# Nanobody variants against a bacterial DUF192 domain-containing protein

A phenylalanine at the very end of the chain is the most distinctive residue of this site on the target, a bacterial DUF192 domain-containing protein. The rest of the site combines largely hydrophobic strands with more polar loops. The binder is a 125-residue nanobody. All structures here are models, and every effect on binding is computed from the modelled interface, not measured.

Target sequence: MIIENKTKGTTLTNKCRVANTFFSRLKGLLGSSSLESGHGLLLVNDKSVHTFFMQFAIDIIYIDSELNVIKLYPNMVPSRMSRYVSKTAYILEVPVGTIGHTQTMVGDQLIFIDENF

Starting nanobody: EVQLVESGGGLVQPGGSLRLSCAASGFTSSNTQMAWFRQAPGKEREGVSGIVLEYGSTYYADSVKGRFTISSDNAKNTVYLQMNSLRPEDTAVYYCARSRVIGLAGLNPIFVNYWGKGTLVTVSS

Co-folded model of the target and the binder:
């Protein structure tokens, strides 16, 4: 799945995996030494995220049901927990630096696209 | 406020046809894939067909390809599902939906942010 920042005309991830259960979230990044450039993990129906089992930092993007960015965590280090935000419909995890060089800001409109579109 | 109102359900014999309609309001066609989902008794809700309003691109589940046709009339904010060659296994409640994913993955219910109330289609002799 591809996730683009429509407001800025930038791409957040072109190889995004989707996780909608506790175990798929745990398996998504568990034991990984890094998240490759262009990759991402989209958490569905989550309102917060933790990094207790991760060995690397990530960028975290909170997204509402209309695909607006509502909160950002650049460079979230291991062994942390993000804030609960009730309006959150999706949480996007991407490599550190992705928020910065895609110019992503709170209020930006995203678009989700199938890889084969 | 987004509103989705389905119509056109009913009882039809095997091999028959029905046309479902979904009147939609409260959003723009940008970044929107409209879809039909169905839920048979005792089954999980499944994607049937989708249309990307901005581009007119269409997607179908394998079980309905060649039999069902999705279309839209953007001037009327209405999406249609023409169902031909109906079979008893097509019996279900059919839901109009809006998906935030553009493409075939938009037939996954986890990306639906608005559901209609559904319209019953029964295919029986």
């Amino acid at each position: 799945m591809i996730i683009e920042n429509k407001t800025k005309g930038t791409t957040l991830t072109n190889k995004c995996r989707v996780a909608n259960t506790f175990f798929s979230r745990l398996k998504g990044l568990l034991g990984s030494s890094s998240l490759e450039s262009g990759h991402g993990l989209l958490l569905v129906n989550d309102k917060s995220v933790h990094t207790f089992f991760m060995q690397f930092a990530i960028d975290i993007i909170y997204i509402d049901s209309e695909l607006n960015v509502i909160k950002l965590y650049p460079n979230m280090v291991p062994s942390r927990m993000s804030r609960y935000v009730s309006k959150t419909a999706y949480i996007l995890e991407v490599p550190v630096g992705t928020i910065g060089h895609t110019q992503t800001m709170v209020g930006d409109q995203l678009i989700f696209i199938d890889e084969n579109f | 406020e987004v509103q989705l109102v389905e119509s056109g359900g009913g009882l039809v014999q095997p091999g028959g046809s029905l046309r479902l309609s979904c009147a939609a309001s409260g959003f723009t066609s940008s970044n929107t894939q409209m879809a039909w989902f169905r839920q048979a008794p005792g089954k999980e809700r499944e994607g049937v067909s989708g249309i990307v309003l901005e581009y007119g691109s269409t997607y179908y589940a394998d079980s309905v390809k060649g039999r069902f046709t999705i279309s839209s009339d953007n001037a009327k904010n209405t999406v249609y599902l023409q169902m031909n060659s109906l079979r008893p296994e097509d019996t279900a409640v059919y839901y109009c939906a809006r998906s935030r994913v553009i493409g075939l993955a938009g037939l996954n219910p986890i990306f639906v942010n608005y559901w209609g109330k559904g319209t019953l289609v029964t295919v029986s002799s």

Numbering runs sequentially along each chain and follows no antibody scheme. Replacements are always in the nanobody. Each variant is built on and compared with the template, meaning the best design so far. At the outset, CDR3 supplies most of the interface, running alongside target Phe112 and Asp114 and reaching Glu66 and Tyr90.

1. With alanine 105 to glycine in CDR3, the predicted interaction with the target benefits. Ala105 rests against target Asp114 and hydrogen bonds to it through its own backbone. Gly105 forms backbone-to-backbone bonds with Asp114 and Asn116, and binder Leu104 also pairs with the Asp114 backbone. Losing the methyl group may let the main chains fit more closely, although binder Tyr59 and Ile102 leave target Phe117. This variant becomes the template.

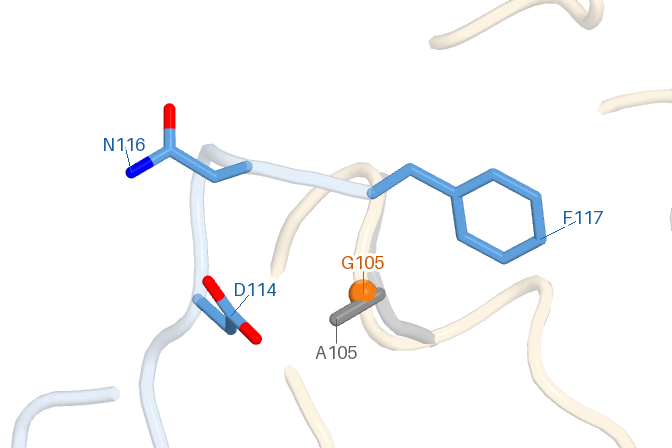
Alanine 105 to glycine beside target Asp114, Asn116 and Phe117, with the old side chain gray, the new one orange and target residues blue, as in all close-ups. The close-ups each come from a single predicted structure, whose polar contacts are dashed; the description keeps to bonds found in a majority of the models.

2. For the isoleucine 110 to leucine variant in CDR3, the computed strength of binding stays about level. Both isomers lie against target Asn20, and leucine also reaches Val44. Either hydrophobic shape seems to serve, and the template keeps Ile110.

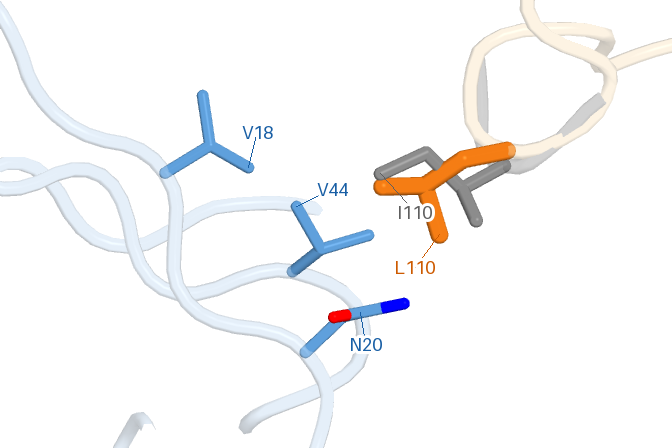
Isoleucine 110 to leucine, with target Val18, Asn20 and Val44.

3. Given phenylalanine 111 to arginine in CDR3, the variant is expected to fall far short of the template in binding. The phenyl ring covers target Val18 and Tyr90. Arginine instead makes a salt bridge with target Asp114, and the nanobody shifts on the target. The ion pair is apparently a poor exchange for covering this hydrophobic patch, so Phe111 stays.

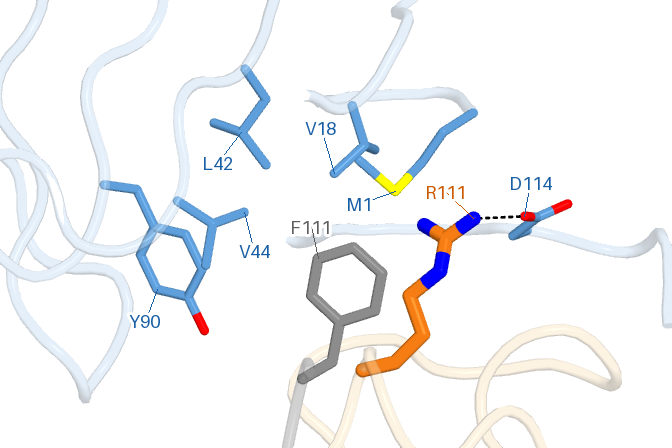
Phenylalanine 111 to arginine, with target Met1, Val18, Leu42, Val44, Tyr90 and Asp114.

4. Isoleucine 102 to leucine, within CDR3, favors binding in the model. Both residues touch target Ile111 and pair with the backbone of Phe112 and Asp114. Leucine, which branches farther from the main chain, also reaches target Phe117, where Val52 and Tyr55 of CDR2 join it. This hydrophobic cluster plausibly outweighs the hydrogen bonds lost from binder Arg100 to target Ser65 and from binder Leu104 and Gly105 to Asp114. Leu102 is carried forward.

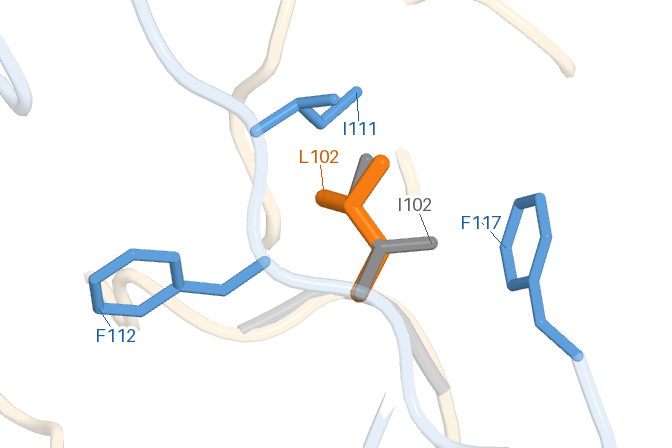
Isoleucine 102 to leucine, with target Ile111, Phe112 and Phe117.

5. The prediction for arginine 98 to asparagine in CDR3 is that it weakens binding. Arg98 forms a salt bridge with target Glu66, whereas the shorter, neutral asparagine finds no lasting partner. Binder Arg100 takes over the bridge, but binder Val52, Tyr55 and Leu102 come away from target Phe117. A long cation at 98 may help hold the whole arrangement in place, and Arg98 is retained.

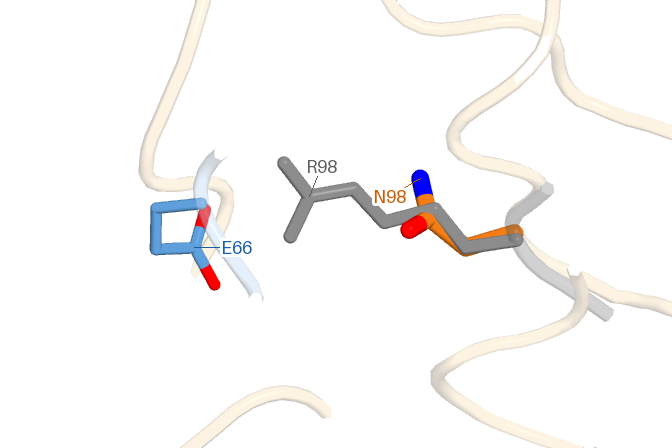
Arginine 98 to asparagine, with target Glu66.

6. For the asparagine 31 to arginine variant in CDR1, predicted binding deteriorates sharply. Asn31 sits against target Ile111. Arginine keeps that contact but brings its positive charge up to target Lys6, and binder Val52, Tyr55 and Leu102 lose Phe117. Charge repulsion is a likely cause, perhaps compounded by bulk. The template is unchanged.

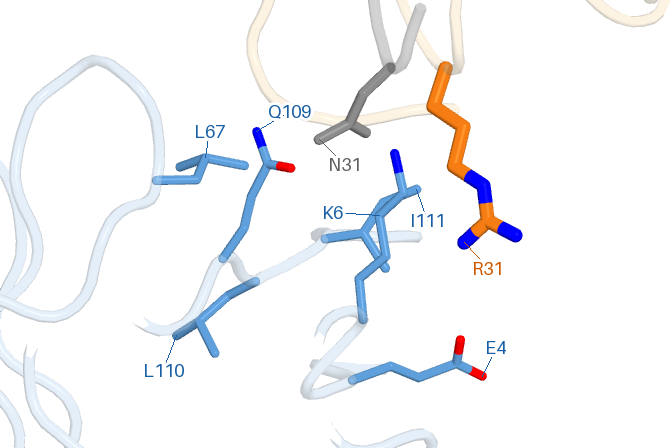
Asparagine 31 to arginine, with target Glu4, Lys6, Leu67, Gln109, Leu110 and Ile111.

7. With arginine 100 to asparagine and asparagine 113 to histidine, both in CDR3, the modelled interaction benefits. Arg100 only leans on target Leu67. Asn100 keeps that contact, hydrogen bonds to the target Ser65 backbone, and both touches and hydrogen bonds to target Tyr90. His113 gives up the bond that Asn113 makes to the Ser65 backbone, but lies against Ser65 and Tyr90 and bonds to the latter. Binder Arg98 also gains a bond to the Ser65 backbone. This polar network probably explains the gain, though the credit cannot be divided between the replacements. Both enter the template.

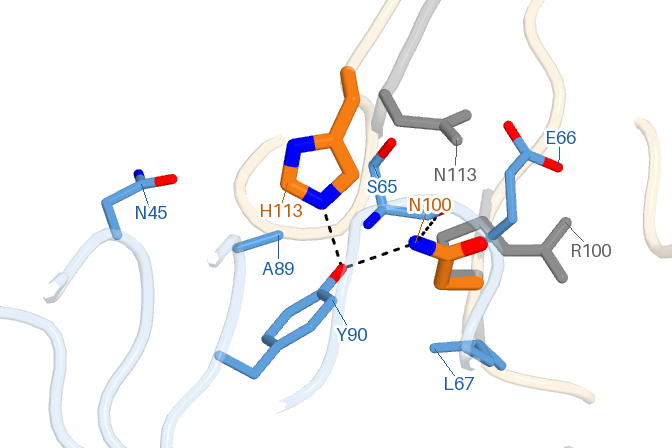
Arginine 100 to asparagine and asparagine 113 to histidine, with target Asn45, Ser65, Glu66, Leu67, Ala89 and Tyr90.

8. For the tyrosine 59 to phenylalanine variant in CDR2, the computed strength of binding persists. Either ring meets target Phe117, which suggests that the hydroxyl adds little. Binder Tyr55 slips off Phe117 at no evident cost. The template keeps Tyr59.

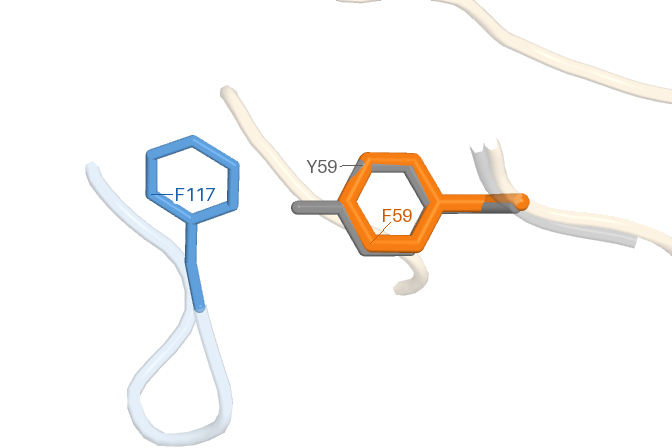
Tyrosine 59 to phenylalanine, with target Phe117.

9. Given glycine 105 to lysine, the variant is expected to roughly equal the template in binding. Gly105 by now only grazes target Asp114. Lysine lies against Asp114, bonds to it through the backbone and forms a salt bridge with target Glu115, while binder Val101 loses its Asp114 contact. The position evidently has room for a long side chain, but the contacts do not explain why nothing is gained. Gly105 remains.

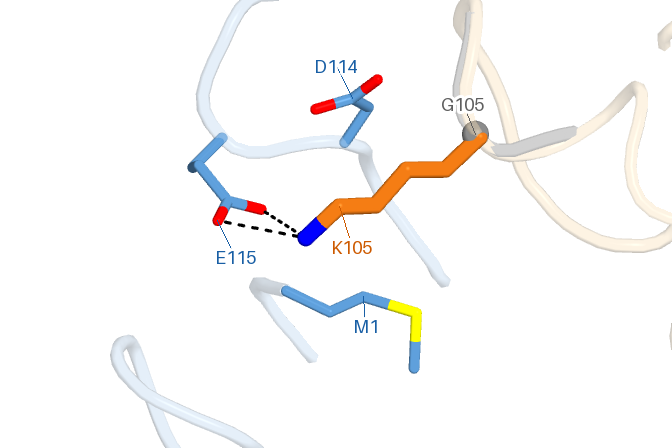
Glycine 105 to lysine, with target Met1, Asp114 and Glu115.

10. Tyrosine 55 to phenylalanine, within CDR2, has an essentially neutral influence on predicted binding. The ring rests on target Phe117 before and after, so this hydroxyl also appears dispensable. Tyr55 stays in the template.

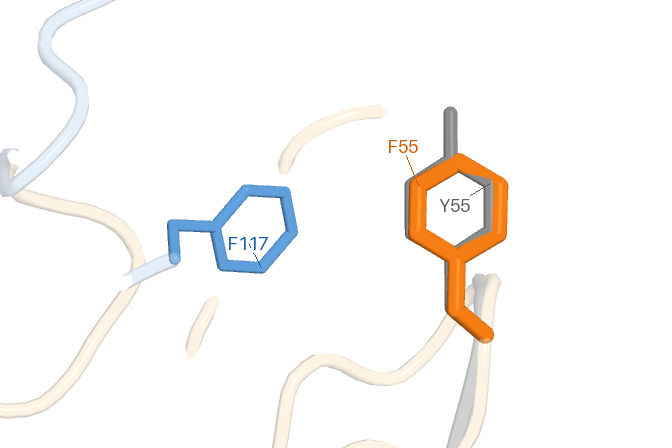
Tyrosine 55 to phenylalanine, with target Phe117.

11. The computed call on asparagine 100 to phenylalanine is that it greatly weakens binding. The ring lies against target Glu66 and Leu67 but cannot reproduce the amide's hydrogen bonds to Ser65 and Tyr90. Binder Arg98 loses its bond to Ser65 too. This spot seems to need a compact polar group more than extra hydrophobic surface, and Asn100 is kept.

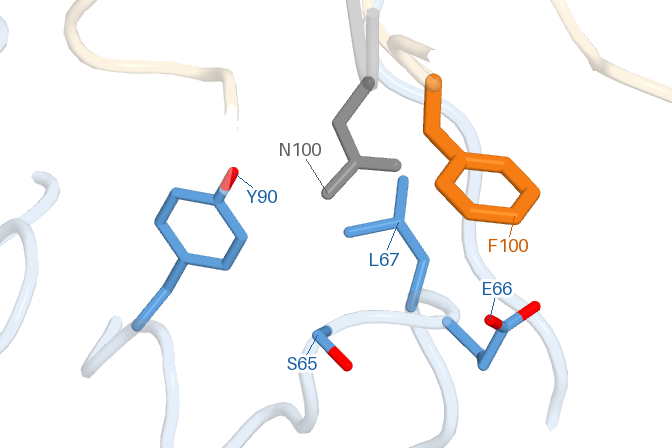
Asparagine 100 to phenylalanine, with target Ser65, Glu66, Leu67 and Tyr90.

12. For the valine 52 to arginine variant in CDR2, modelled binding persists nearly unchanged. Valine touches target Phe117, while arginine has no consistent contact. Binder Tyr55 and Leu102 also leave Phe117, but Leu102 meets target Ile113, and binder Leu104 moves onto Phe117 and pairs with the Asp114 backbone. This repacking may offset the losses. The template keeps Val52.

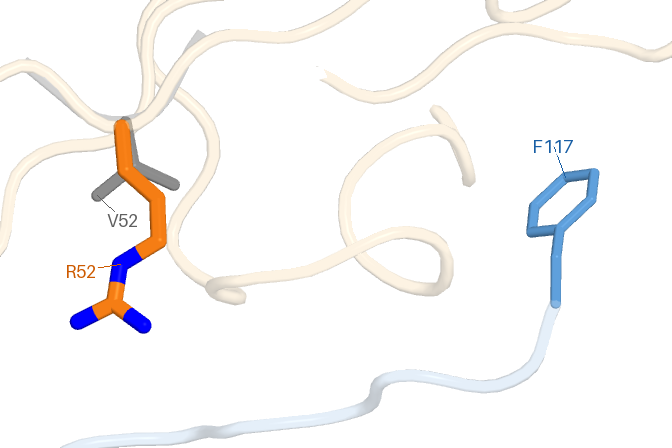
Valine 52 to arginine, with target Phe117.

13. With arginine 98 to valine and leucine 102 to asparagine, the predicted interaction suffers. Val98 makes neither the salt bridge to target Glu66 nor the bond to Ser65. Asn102 preserves the backbone pairing but gives up the hydrophobic contacts with target Ile111 and Phe117, and binder His113 loses its bond to Tyr90. Either replacement could be responsible, although variant 5 shows that removing Arg98 alone can be costly. Neither is adopted.

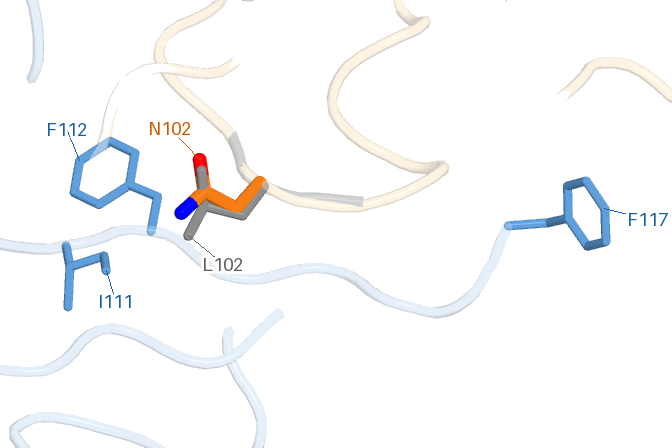
Leucine 102 to asparagine, with target Ile111, Phe112 and Phe117.

14. For the variant with leucine 104 to phenylalanine and glycine 105 to proline, the computed strength of binding shrinks drastically. Both original residues only brush target Asp114. The variant cannot be placed reliably on the target, so there are no new contacts to interpret. Proline restricts the backbone and lacks an amide hydrogen, which could disrupt this CDR3 segment, but the bulkier phenylalanine may also contribute. The template stands.

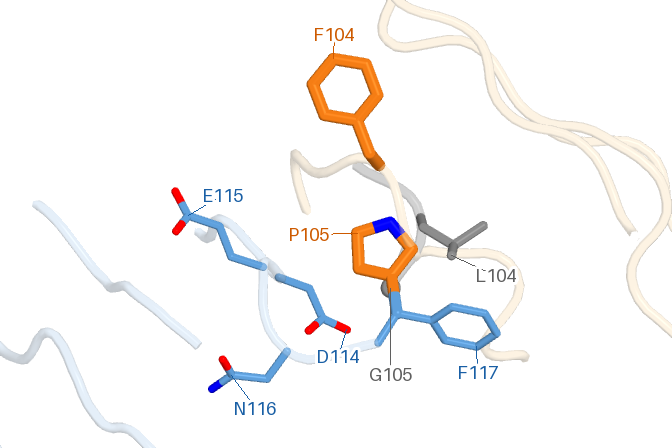
Leucine 104 to phenylalanine and glycine 105 to proline, with target Asp114, Glu115, Asn116 and Phe117.

15. Given asparagine 100 to arginine and leucine 104 to isoleucine, the variant is expected to fall short of the template in binding. Arg100 keeps the contacts with target Ser65 and Leu67 but not Tyr90, and binder Arg98 loses its bond to Ser65. Ile104 rests on target Asn116, whereas leucine just skims Asp114. The thinner polar network is a plausible cause, in line with variant 11, though the replacements are not separated. Both are dropped.

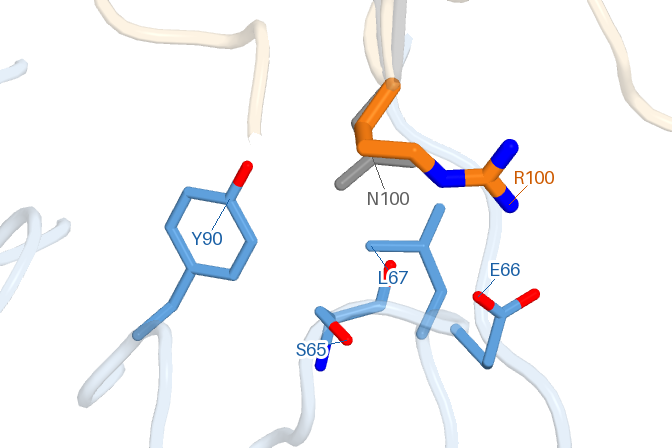
Asparagine 100 to arginine, with target Ser65, Glu66, Leu67 and Tyr90.

16. Valine 52 to tyrosine, together with leucine 102 to glycine, strongly disfavors binding in the model. Tyr52 contacts target Ile113 in place of Phe117, and binder Tyr55 also leaves Phe117. Gly102 keeps the backbone pairing but has no side chain to cover target Ile111 and Phe117. A new salt bridge from binder Glu54 to target Lys6 does not rescue the variant. Since position 52 tolerates arginine, the missing leucine is the likelier cause, but tyrosine is untested alone. Neither replacement is kept.

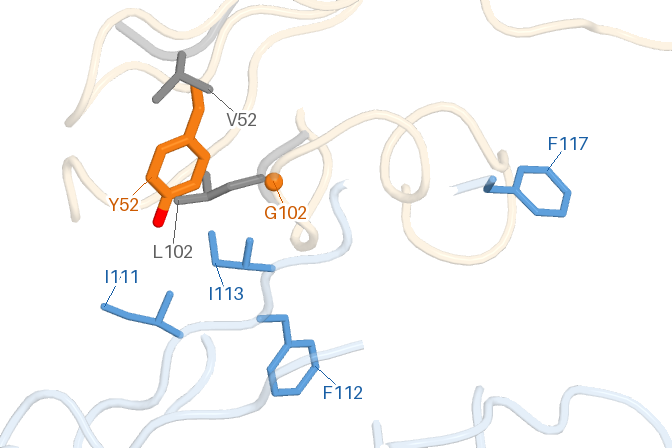
Valine 52 to tyrosine and leucine 102 to glycine, with target Ile111, Phe112, Ile113 and Phe117.

The best design overall is variant 7, which carries Asn100, Leu102, Gly105 and His113. It is predicted to bind far better than the starting nanobody, and its interface is modelled with confidence.

Final nanobody: EVQLVESGGGLVQPGGSLRLSCAASGFTSSNTQMAWFRQAPGKEREGVSGIVLEYGSTYYADSVKGRFTISSDNAKNTVYLQMNSLRPEDTAVYYCARSNVLGLGGLNPIFVHYWGKGTLVTVSS

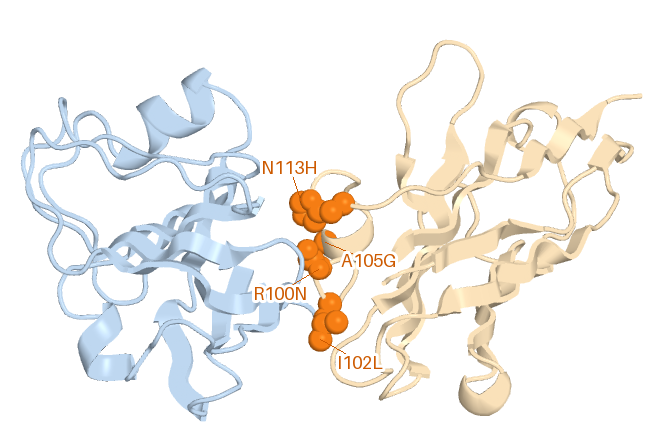
The whole final complex, with the target pale blue, the nanobody pale orange and the side chains that differ from the start as orange spheres.

The predictions favor a binder whose CDR3 pairs with the backbone of target Phe112 and Asp114 and covers the nearby hydrophobic surfaces. That means leucine at binder position 102 against target Ile111 and Phe117, and phenylalanine at 111 over target Val18 and Tyr90. Around target Ser65, Glu66 and Tyr90, they favor polar partners: arginine at binder position 98 for the salt bridge, and asparagine at 100 together with histidine at 113 for hydrogen bonds.

Other binder positions look more tolerant. Tyrosine or phenylalanine serves at 55 and 59, isoleucine or leucine at 110, valine or arginine at 52, and glycine or lysine at 105. The predictions argue against arginine at 31 beside target Lys6, arginine in place of binder Phe111, phenylalanine at 100 and removal of Arg98. On the evidence of paired replacements only, they also discourage a polar or absent side chain at 102, and phenylalanine at 104 combined with proline at 105.